The target, a phage protein from Bradyrhizobium, has the sequence: MPFSVRGYYADRPQMVTKETARRAFAKAVEWHVVERFTDVTVSDGKKSYSIDEFSLAMAHQEIANTVEAAAELGPKGEGEMKFNSTTRAT

The starting design, a minibinder of 64 residues, has the sequence: ELELLEELADSAEEIVRRDGKSERAVRFVRKRSRAIVELAKKGGISERKAIIYILYLIIRIIDN

The two are predicted to dock like this:
């Protein structure tokens, strides 16, 4: 399901769609920070998010994806947290 | 939020590395991410803005 990025440029509404959350987020940030759009939001088709709200959701997702990718590599025994090297003191 | 920020910064290297980017790109992401975290710790930017900037950094590296 595509993402919609909406905002106002010179009081005119603009909308683009992006295939992924990453690309939608990047466009939203570019609009807000670089292009000086106002009221920039990202929608997943169900809910509209501010850039702040979307960033928190993405941060949690990206971290979870990293953990899941490590587990998905299968039974290398690294599914256990922080059990990897003799140099780890913590 | 600071813990989330630190976790994201630590994950940034892995995200970029798993995408097949060079070790130079990985070091760049780590260095920039660390600088952003330090700025947030000093109160120079909010933790929310720091998260936004690190995510944007990761995405720009991956998409380039």
């Amino acid at each position: 399901m595509p993402f919609s990025v909406r905002g106002y440029y010179a009081d005119r509404p603009q909308m683009v769609t992006k295939e992924t959350a990453r690309r939608a987020f990047a466009k939203a940030v570019e609009w807000h920070v670089v292009e000086r759009f106002t009221d920039v939001t990202v929608s997943d088709g169900k809910k509209s998010y501010s850039i702040d709200e979307f960033s928190l959701a993405m941060a949690h997702q990206e971290i979870a994806n990293t953990v899941e990718a490590a587990a998905e590599l299968g039974p290398k025994g690294e599914g256990e947290m922080k059990f990897n090297s003799t140099t780890r003191a913590t | 939020e600071l813990e989330l920020l630190e976790e994201l910064a630590d994950s940034a290297e892995e995200i970029v590395r798993r995408d097949g980017k060079s070790e130079r790109a990985v070091r760049f992401v780590r260095k920039r991410s660390r600088a952003i975290v330090e700025l947030a710790k000093k109160g120079g930017i909010s933790e929310r803005k720091a998260i936004i900037y690190i995510l944007y950094l990761i995405i720009r590296i991956i998409d380039n």

The site is formed mainly by two helical stretches of the target. One presents a hydrophobic patch of Phe25, Ala26 and Val29, bordered by the charged Arg22, Arg23 and Glu30. The other runs from Ile51 to Ala69 and sets small residues, such as Ser55 and Ala59, among larger ones, including Leu56, Met58, Glu62 and Ile63. The binder lays its first helix along the target from Ala59 to Ala69, while its third helix spans the hydrophobic patch and the surface around Ser55. All structures and effects on binding described here are computational predictions, not measurements. Each variant is made from the best design so far, the incumbent, and is compared with it.

The first variant gives the binder aspartate in place of Glu14, tryptophan in place of Tyr56 and alanine in place of Asp63. It ranks far worse than the starting design and yields no reliable model of the complex. Originally, Glu14 rests against the target's Thr66, Asp63 grazes its Arg23, and Tyr56 covers its Ala26 and Val29 while hydrogen bonding to its Glu30. Tryptophan is bulkier than tyrosine and lacks the hydroxyl, so it may fit this patch poorly, but its effect cannot be separated from those of the other substitutions.

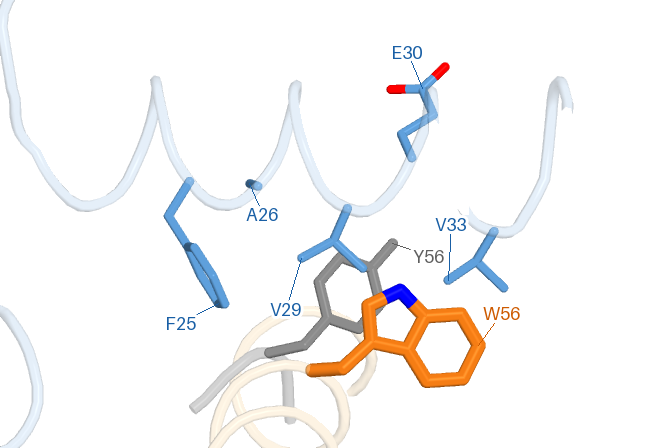
Tryptophan (orange) in place of the binder's Tyr56 (gray), with target residues including Ala26, Val29 and Glu30 in blue. Only one of the repeated predictions is pictured each time, with dashes for its possible hydrogen bonds; the description keeps to bonds found in a majority of the models.

The next variant alters the binder's first helix, with methionine in place of Leu8, alanine in place of Ser11 and lysine in place of Glu14. It comes out far behind in the prediction, and its position on the target is uncertain. In the incumbent, Leu8 lies against the target's Ala59 and Ile63, Ser11 lightly meets its Ile63 and Thr66, and Glu14 also meets Thr66. A more flexible side chain, a lost hydroxyl and a reversed charge arrive together, and any of them could contribute.

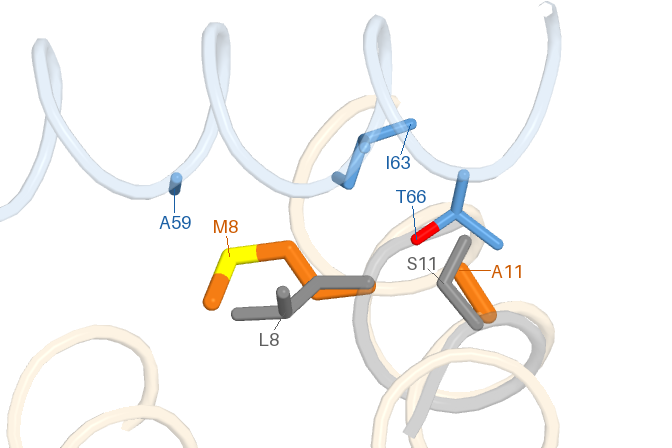
Methionine in place of Leu8 and alanine in place of Ser11, beside the target's Ala59, Ile63 and Thr66.

With tryptophan in place of Ile51, on the binder's third helix, predicted binding is much weaker. The isoleucine sits against the target's Ser55, whose short side chain allows a neighbouring helix to approach closely. No dependable arrangement emerges for the variant, but a reasonable inference is that the large indole ring has no room here.

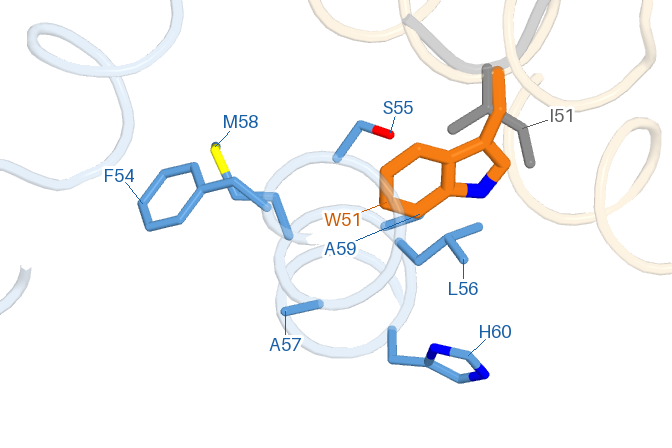
Tryptophan in place of the binder's Ile51, laid onto the earlier design's pose near the target's Ser55, Leu56, Met58 and Ala59.

Another variant of the third helix combines threonine in place of Ile51, methionine in place of Ile52 and isoleucine in place of Leu55. It ranks far worse and cannot be placed on the target with confidence. These positions lie at the centre of the interface: next to the contact with the target's Ser55, Ile52 meets the target's Phe25, Val29, Ile51 and Asp52, and Leu55 meets its Phe25, Ser55, Met58 and Ala59. The substitutions are fairly conservative, which suggests that the region is sensitive to side-chain shape or polarity, without showing which position matters most.

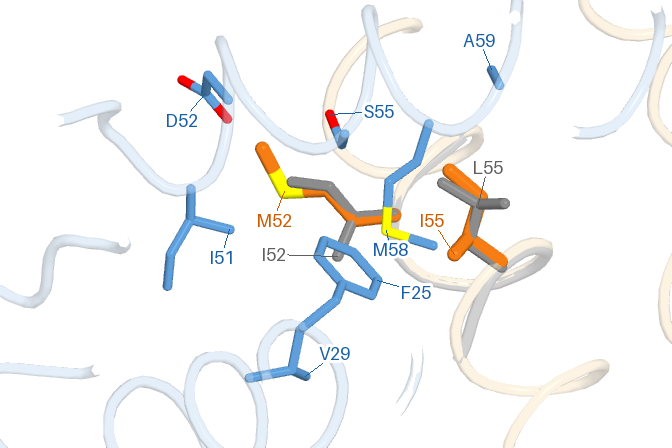
Methionine in place of Ile52 and isoleucine in place of Leu55, superposed on the earlier pose with the target's Phe25, Val29, Ser55 and Met58.

Tyrosine in place of the binder's Leu55, with no other change, falls far behind in the prediction. No credible complex remains in which to inspect the new side chain. Leucine fits between the target's two helices, touching Phe25 on one and Ser55, Met58 and Ala59 on the other, and a longer, rigid ring with a polar tip probably cannot occupy the same space.

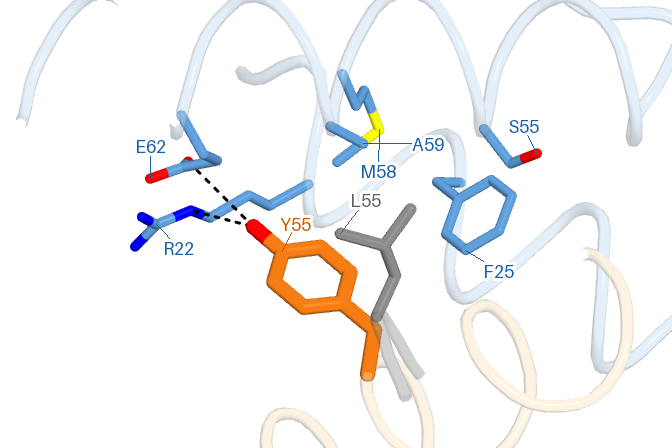
Tyrosine in place of Leu55, among the target's Phe25, Ser55, Met58 and Ala59.

Glutamate in place of Asp19, at the end of the binder's first helix, ranks better. The aspartate has no consistent contact with the target, whereas the glutamate forms a salt bridge with the target's Arg22. As the charge is unchanged, the gain probably comes from reach, with one extra methylene group bringing the carboxylate within range of the arginine. This variant becomes the incumbent.

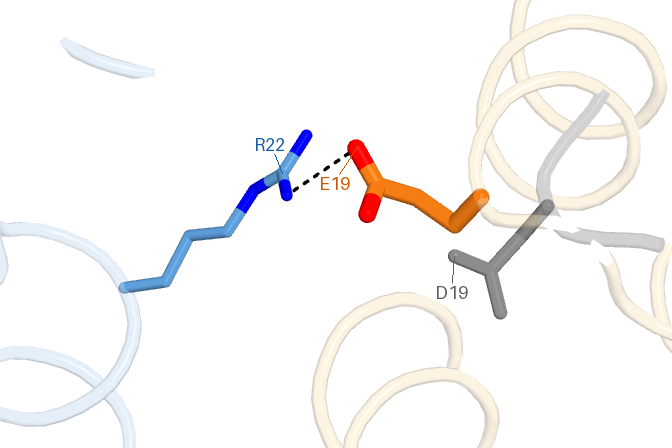
Glutamate in place of Asp19, with the target's Arg22.

On this background, the binder receives methionine in place of Arg18, valine in place of Leu55 and arginine in place of Tyr56. Predicted binding is far weaker, with no well-defined complex. In the incumbent, Arg18 reaches the target's Ala69, Leu55 occupies the centre of the site, and Tyr56 covers the target's Ala26 and Val29. Valine may leave the centre underfilled, and arginine would bring a charge to a nonpolar patch, although neither explanation is tested alone.

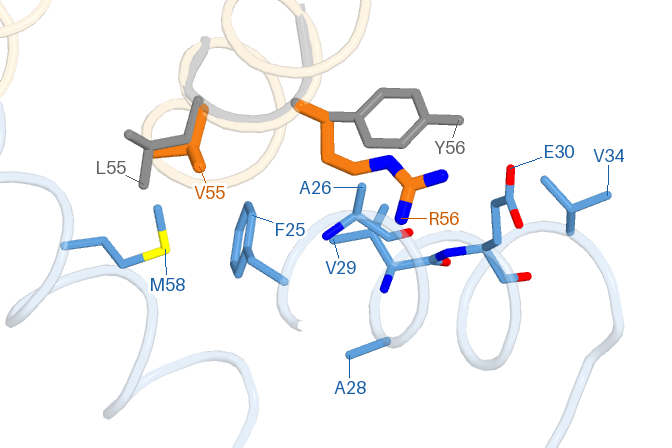
Valine in place of Leu55 and arginine in place of Tyr56, laid onto the earlier pose beside the target's Phe25, Ala26, Val29 and Met58.

Arginine in place of the binder's Glu7 leaves the ranking about the same. The glutamate only brushes the target's Ile63, and the arginine lies against it more fully. Neither the closer contact nor the reversed charge appears to matter much at this position on the first helix, and the incumbent keeps Glu7.

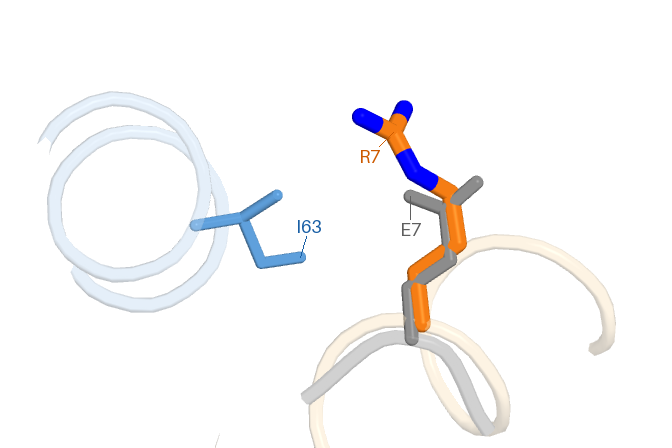
Arginine in place of Glu7, next to the target's Ile63.

One helical turn along, valine in place of Ser11 comes out ahead in the prediction. The incumbent's serine contacts the target's Thr66, while valine engages both Thr66 and Ile63, plausibly because its branched, nonpolar side chain suits their methyl groups. Elsewhere, the binder's Arg18 gains a hydrogen bond to Thr66 but also approaches the like-charged Arg22 of the target, and the binder's Ile15 loses contact with the target's Glu62. Val11 is carried forward together with Glu19.

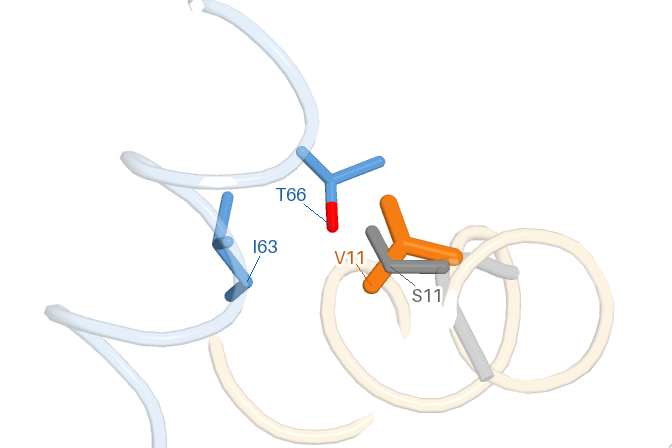
Valine in place of Ser11, with the target's Ile63 and Thr66.

Leucine in place of Asp63, near the binder's C-terminus, ranks level with the incumbent. The aspartate makes only glancing contact with the target's Arg23, whereas leucine settles against that residue. Added nonpolar contact at this charged edge seems to offer little, and the substitution is not retained.

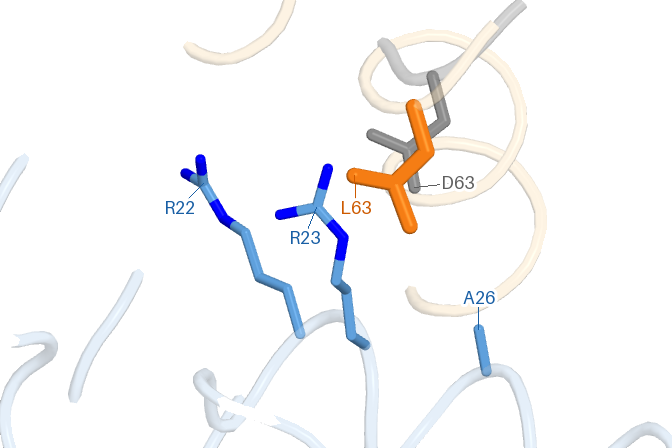
Leucine in place of Asp63, near the target's Arg22, Arg23 and Ala26.

The following variant places leucine in place of Arg48, tyrosine in place of Leu55 and phenylalanine in place of Ile59 on the binder's third helix. It ranks far worse, and its modelled placement is unreliable. Beforehand, Arg48 leans on the target's Leu56, Leu55 on its Phe25, Ser55 and Ala59, and Ile59 on its Arg22 and Phe25. Tyr55 alone causes a large drop in the starting design and could account for this one, so the result says little about the other two substitutions.

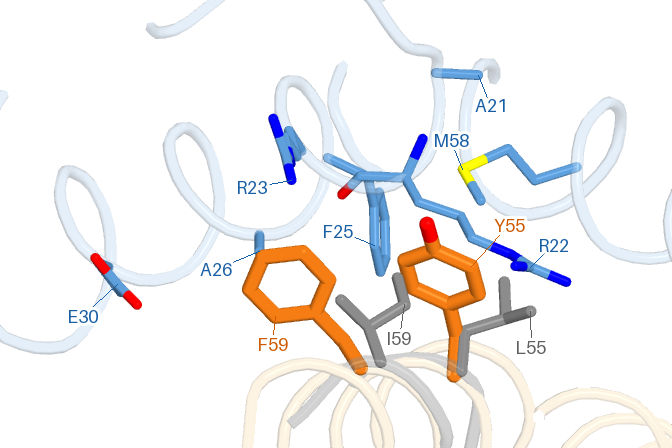
Tyrosine in place of Leu55 and phenylalanine in place of Ile59, superposed on the earlier pose with the target's Arg22, Phe25, Ala26 and Met58.

Threonine in place of the binder's Ile61 makes no appreciable difference to predicted binding. Although the position belongs to the third helix, neither side chain keeps a contact with the target. The binder's Ile52 picks up a contact with the target's Val29, and the binder's Arg18 loses both its hydrogen bond to the target's Thr66 and its proximity to Arg22. These shifts either balance or count for little, and Ile61 stays.

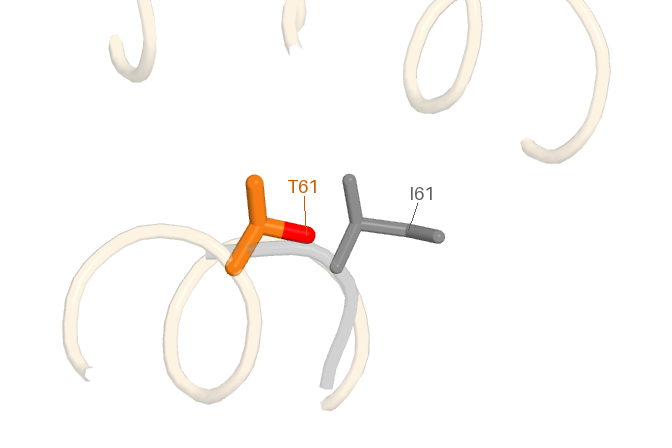
Threonine in place of Ile61, with no target residue near enough to be drawn.

A further variant gives the binder arginine in place of Lys41, lysine in place of Arg48 and tyrosine in place of Ile59. Predicted binding is stronger, and all three substitutions pass into the incumbent. Position 41, on the second helix, has no stable target contact before or after. Lys48 gives up the arginine's contact with the target's Leu56 and only skims its Asp52. Tyr59 keeps the isoleucine's contacts with the target's Arg22 and Phe25 and extends to Met58 and Glu62, forming a hydrogen bond with the latter.

The binder's Ile15 and Ile52 also regain contact with the target's Glu62 and Val29, respectively, and its Asp63 forms a salt bridge with the target's Arg23. Tyrosine is a plausible source of the gain, since its ring and hydroxyl reach across to both target helices, but no variant isolates it and the credit belongs to the set.

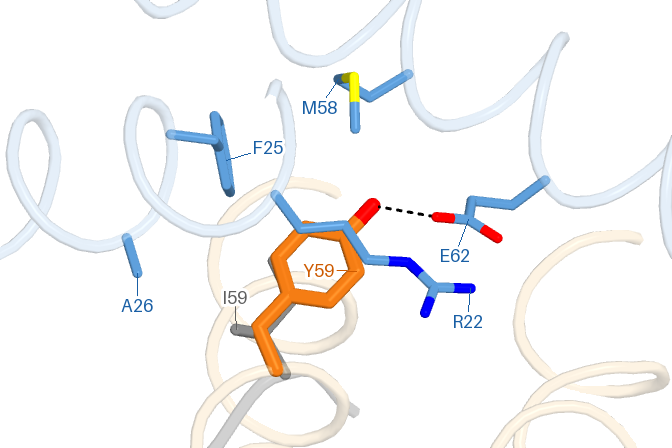
Tyrosine in place of Ile59, among the target's Arg22, Phe25, Met58 and Glu62.

With alanine in place of Glu13, on the binder's first helix, the ranking is essentially unchanged. Neither residue engages the target consistently, which probably explains the tolerance. The binder's Leu8 gains contact with the target's Ile63, while its Arg18 again loses the hydrogen bond to the target's Thr66 and moves away from Arg22. The incumbent stands.

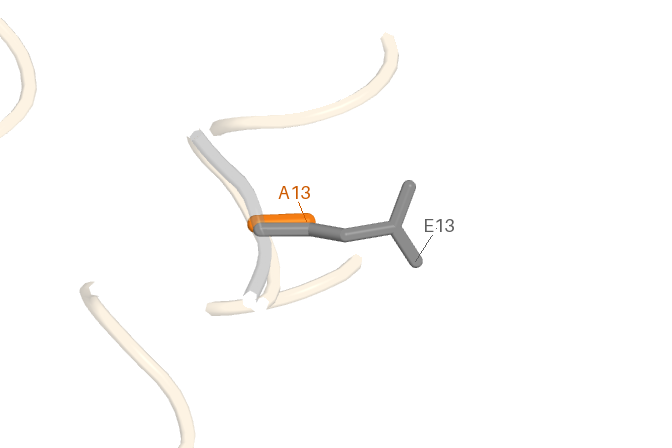
Alanine in place of Glu13, with the earlier binder laid onto the new pose and no target residue close enough to show.

Arginine in place of the binder's Glu7 then recurs on the current incumbent, and the two designs come out even in the prediction. This time both side chains rest against the target's Ile63. Their aliphatic stems presumably serve equally well whatever charge they carry, and Glu7 is again kept.

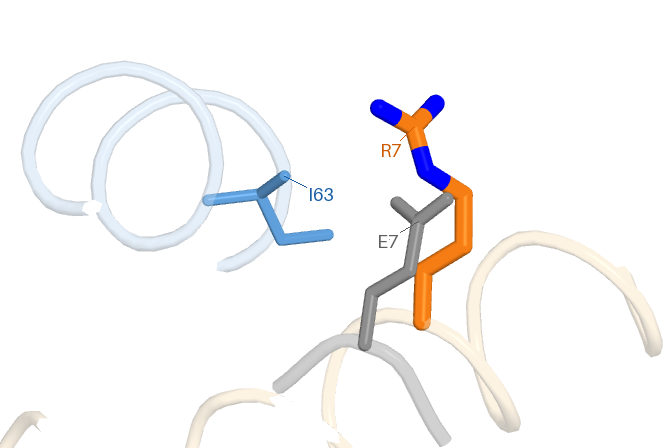
Arginine in place of Glu7, alongside the target's Ile63.

Alanine in place of the binder's Val11 ranks worse, so valine remains. Alanine still touches the target's Ile63 and Thr66, and the binder's Leu8 gains contact with Ile63. The binder's Arg18 loses its hydrogen bond to Thr66 and its closeness to the target's Arg22, but the same shift occurs in variants that rank level. The likelier explanation is that alanine, like serine, fills this space less completely than valine.

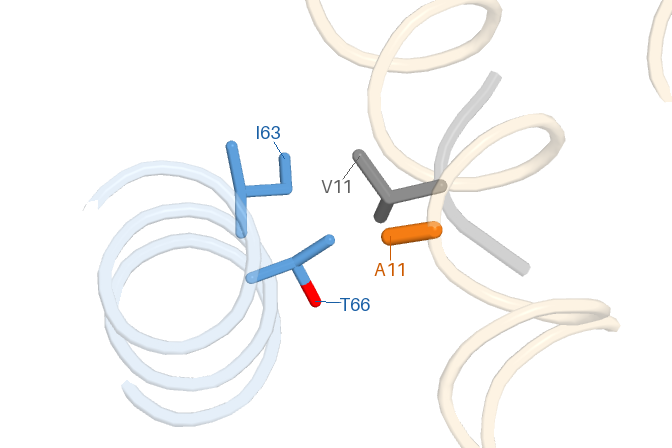
Alanine in place of Val11, facing the target's Ile63 and Thr66.

The best design overall carries Val11, Glu19, Arg41, Lys48 and Tyr59. It ranks far better than the starting design, and its interface is predicted with confidence. Its sequence is: ELELLEELADVAEEIVRREGKSERAVRFVRKRSRAIVELARKGGISEKKAIIYILYLIYRIIDN

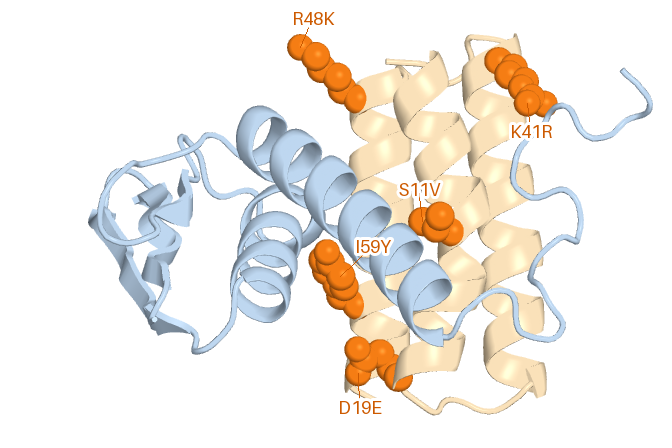
The final complex, with the target in pale blue, the binder in pale orange and the side chains that differ from the start as orange spheres.

Against this target, the predictions favor a closely fitted hydrophobic centre on the binder's third helix. Ile51, Ile52 and Leu55 supply aliphatic side chains for the surface around the target's Phe25, Val29, Ser55 and Ala59, and the binder's Tyr56 covers the target's Ala26 and Val29. On the first helix, Leu4, Leu8 and Ile15 continue the nonpolar face, and at position 11 valine is preferred to the smaller serine or alanine opposite the target's Ile63 and Thr66. Around this centre, the predictions favor polar groups that can reach the target's charges: glutamate at binder position 19 for Arg22 and, less certainly, tyrosine at position 59 for Glu62.

The predictions argue most directly against large aromatic residues in the centre, namely tryptophan at binder position 51 and tyrosine at 55. Combined changes involving positions 8, 14, 52 or 56 also rank far worse, although the individual causes are unresolved. The substitutions tried singly at positions 7, 13, 61 and 63 leave predicted binding much the same, so the binder appears to have more freedom at the edges of the interface and away from it.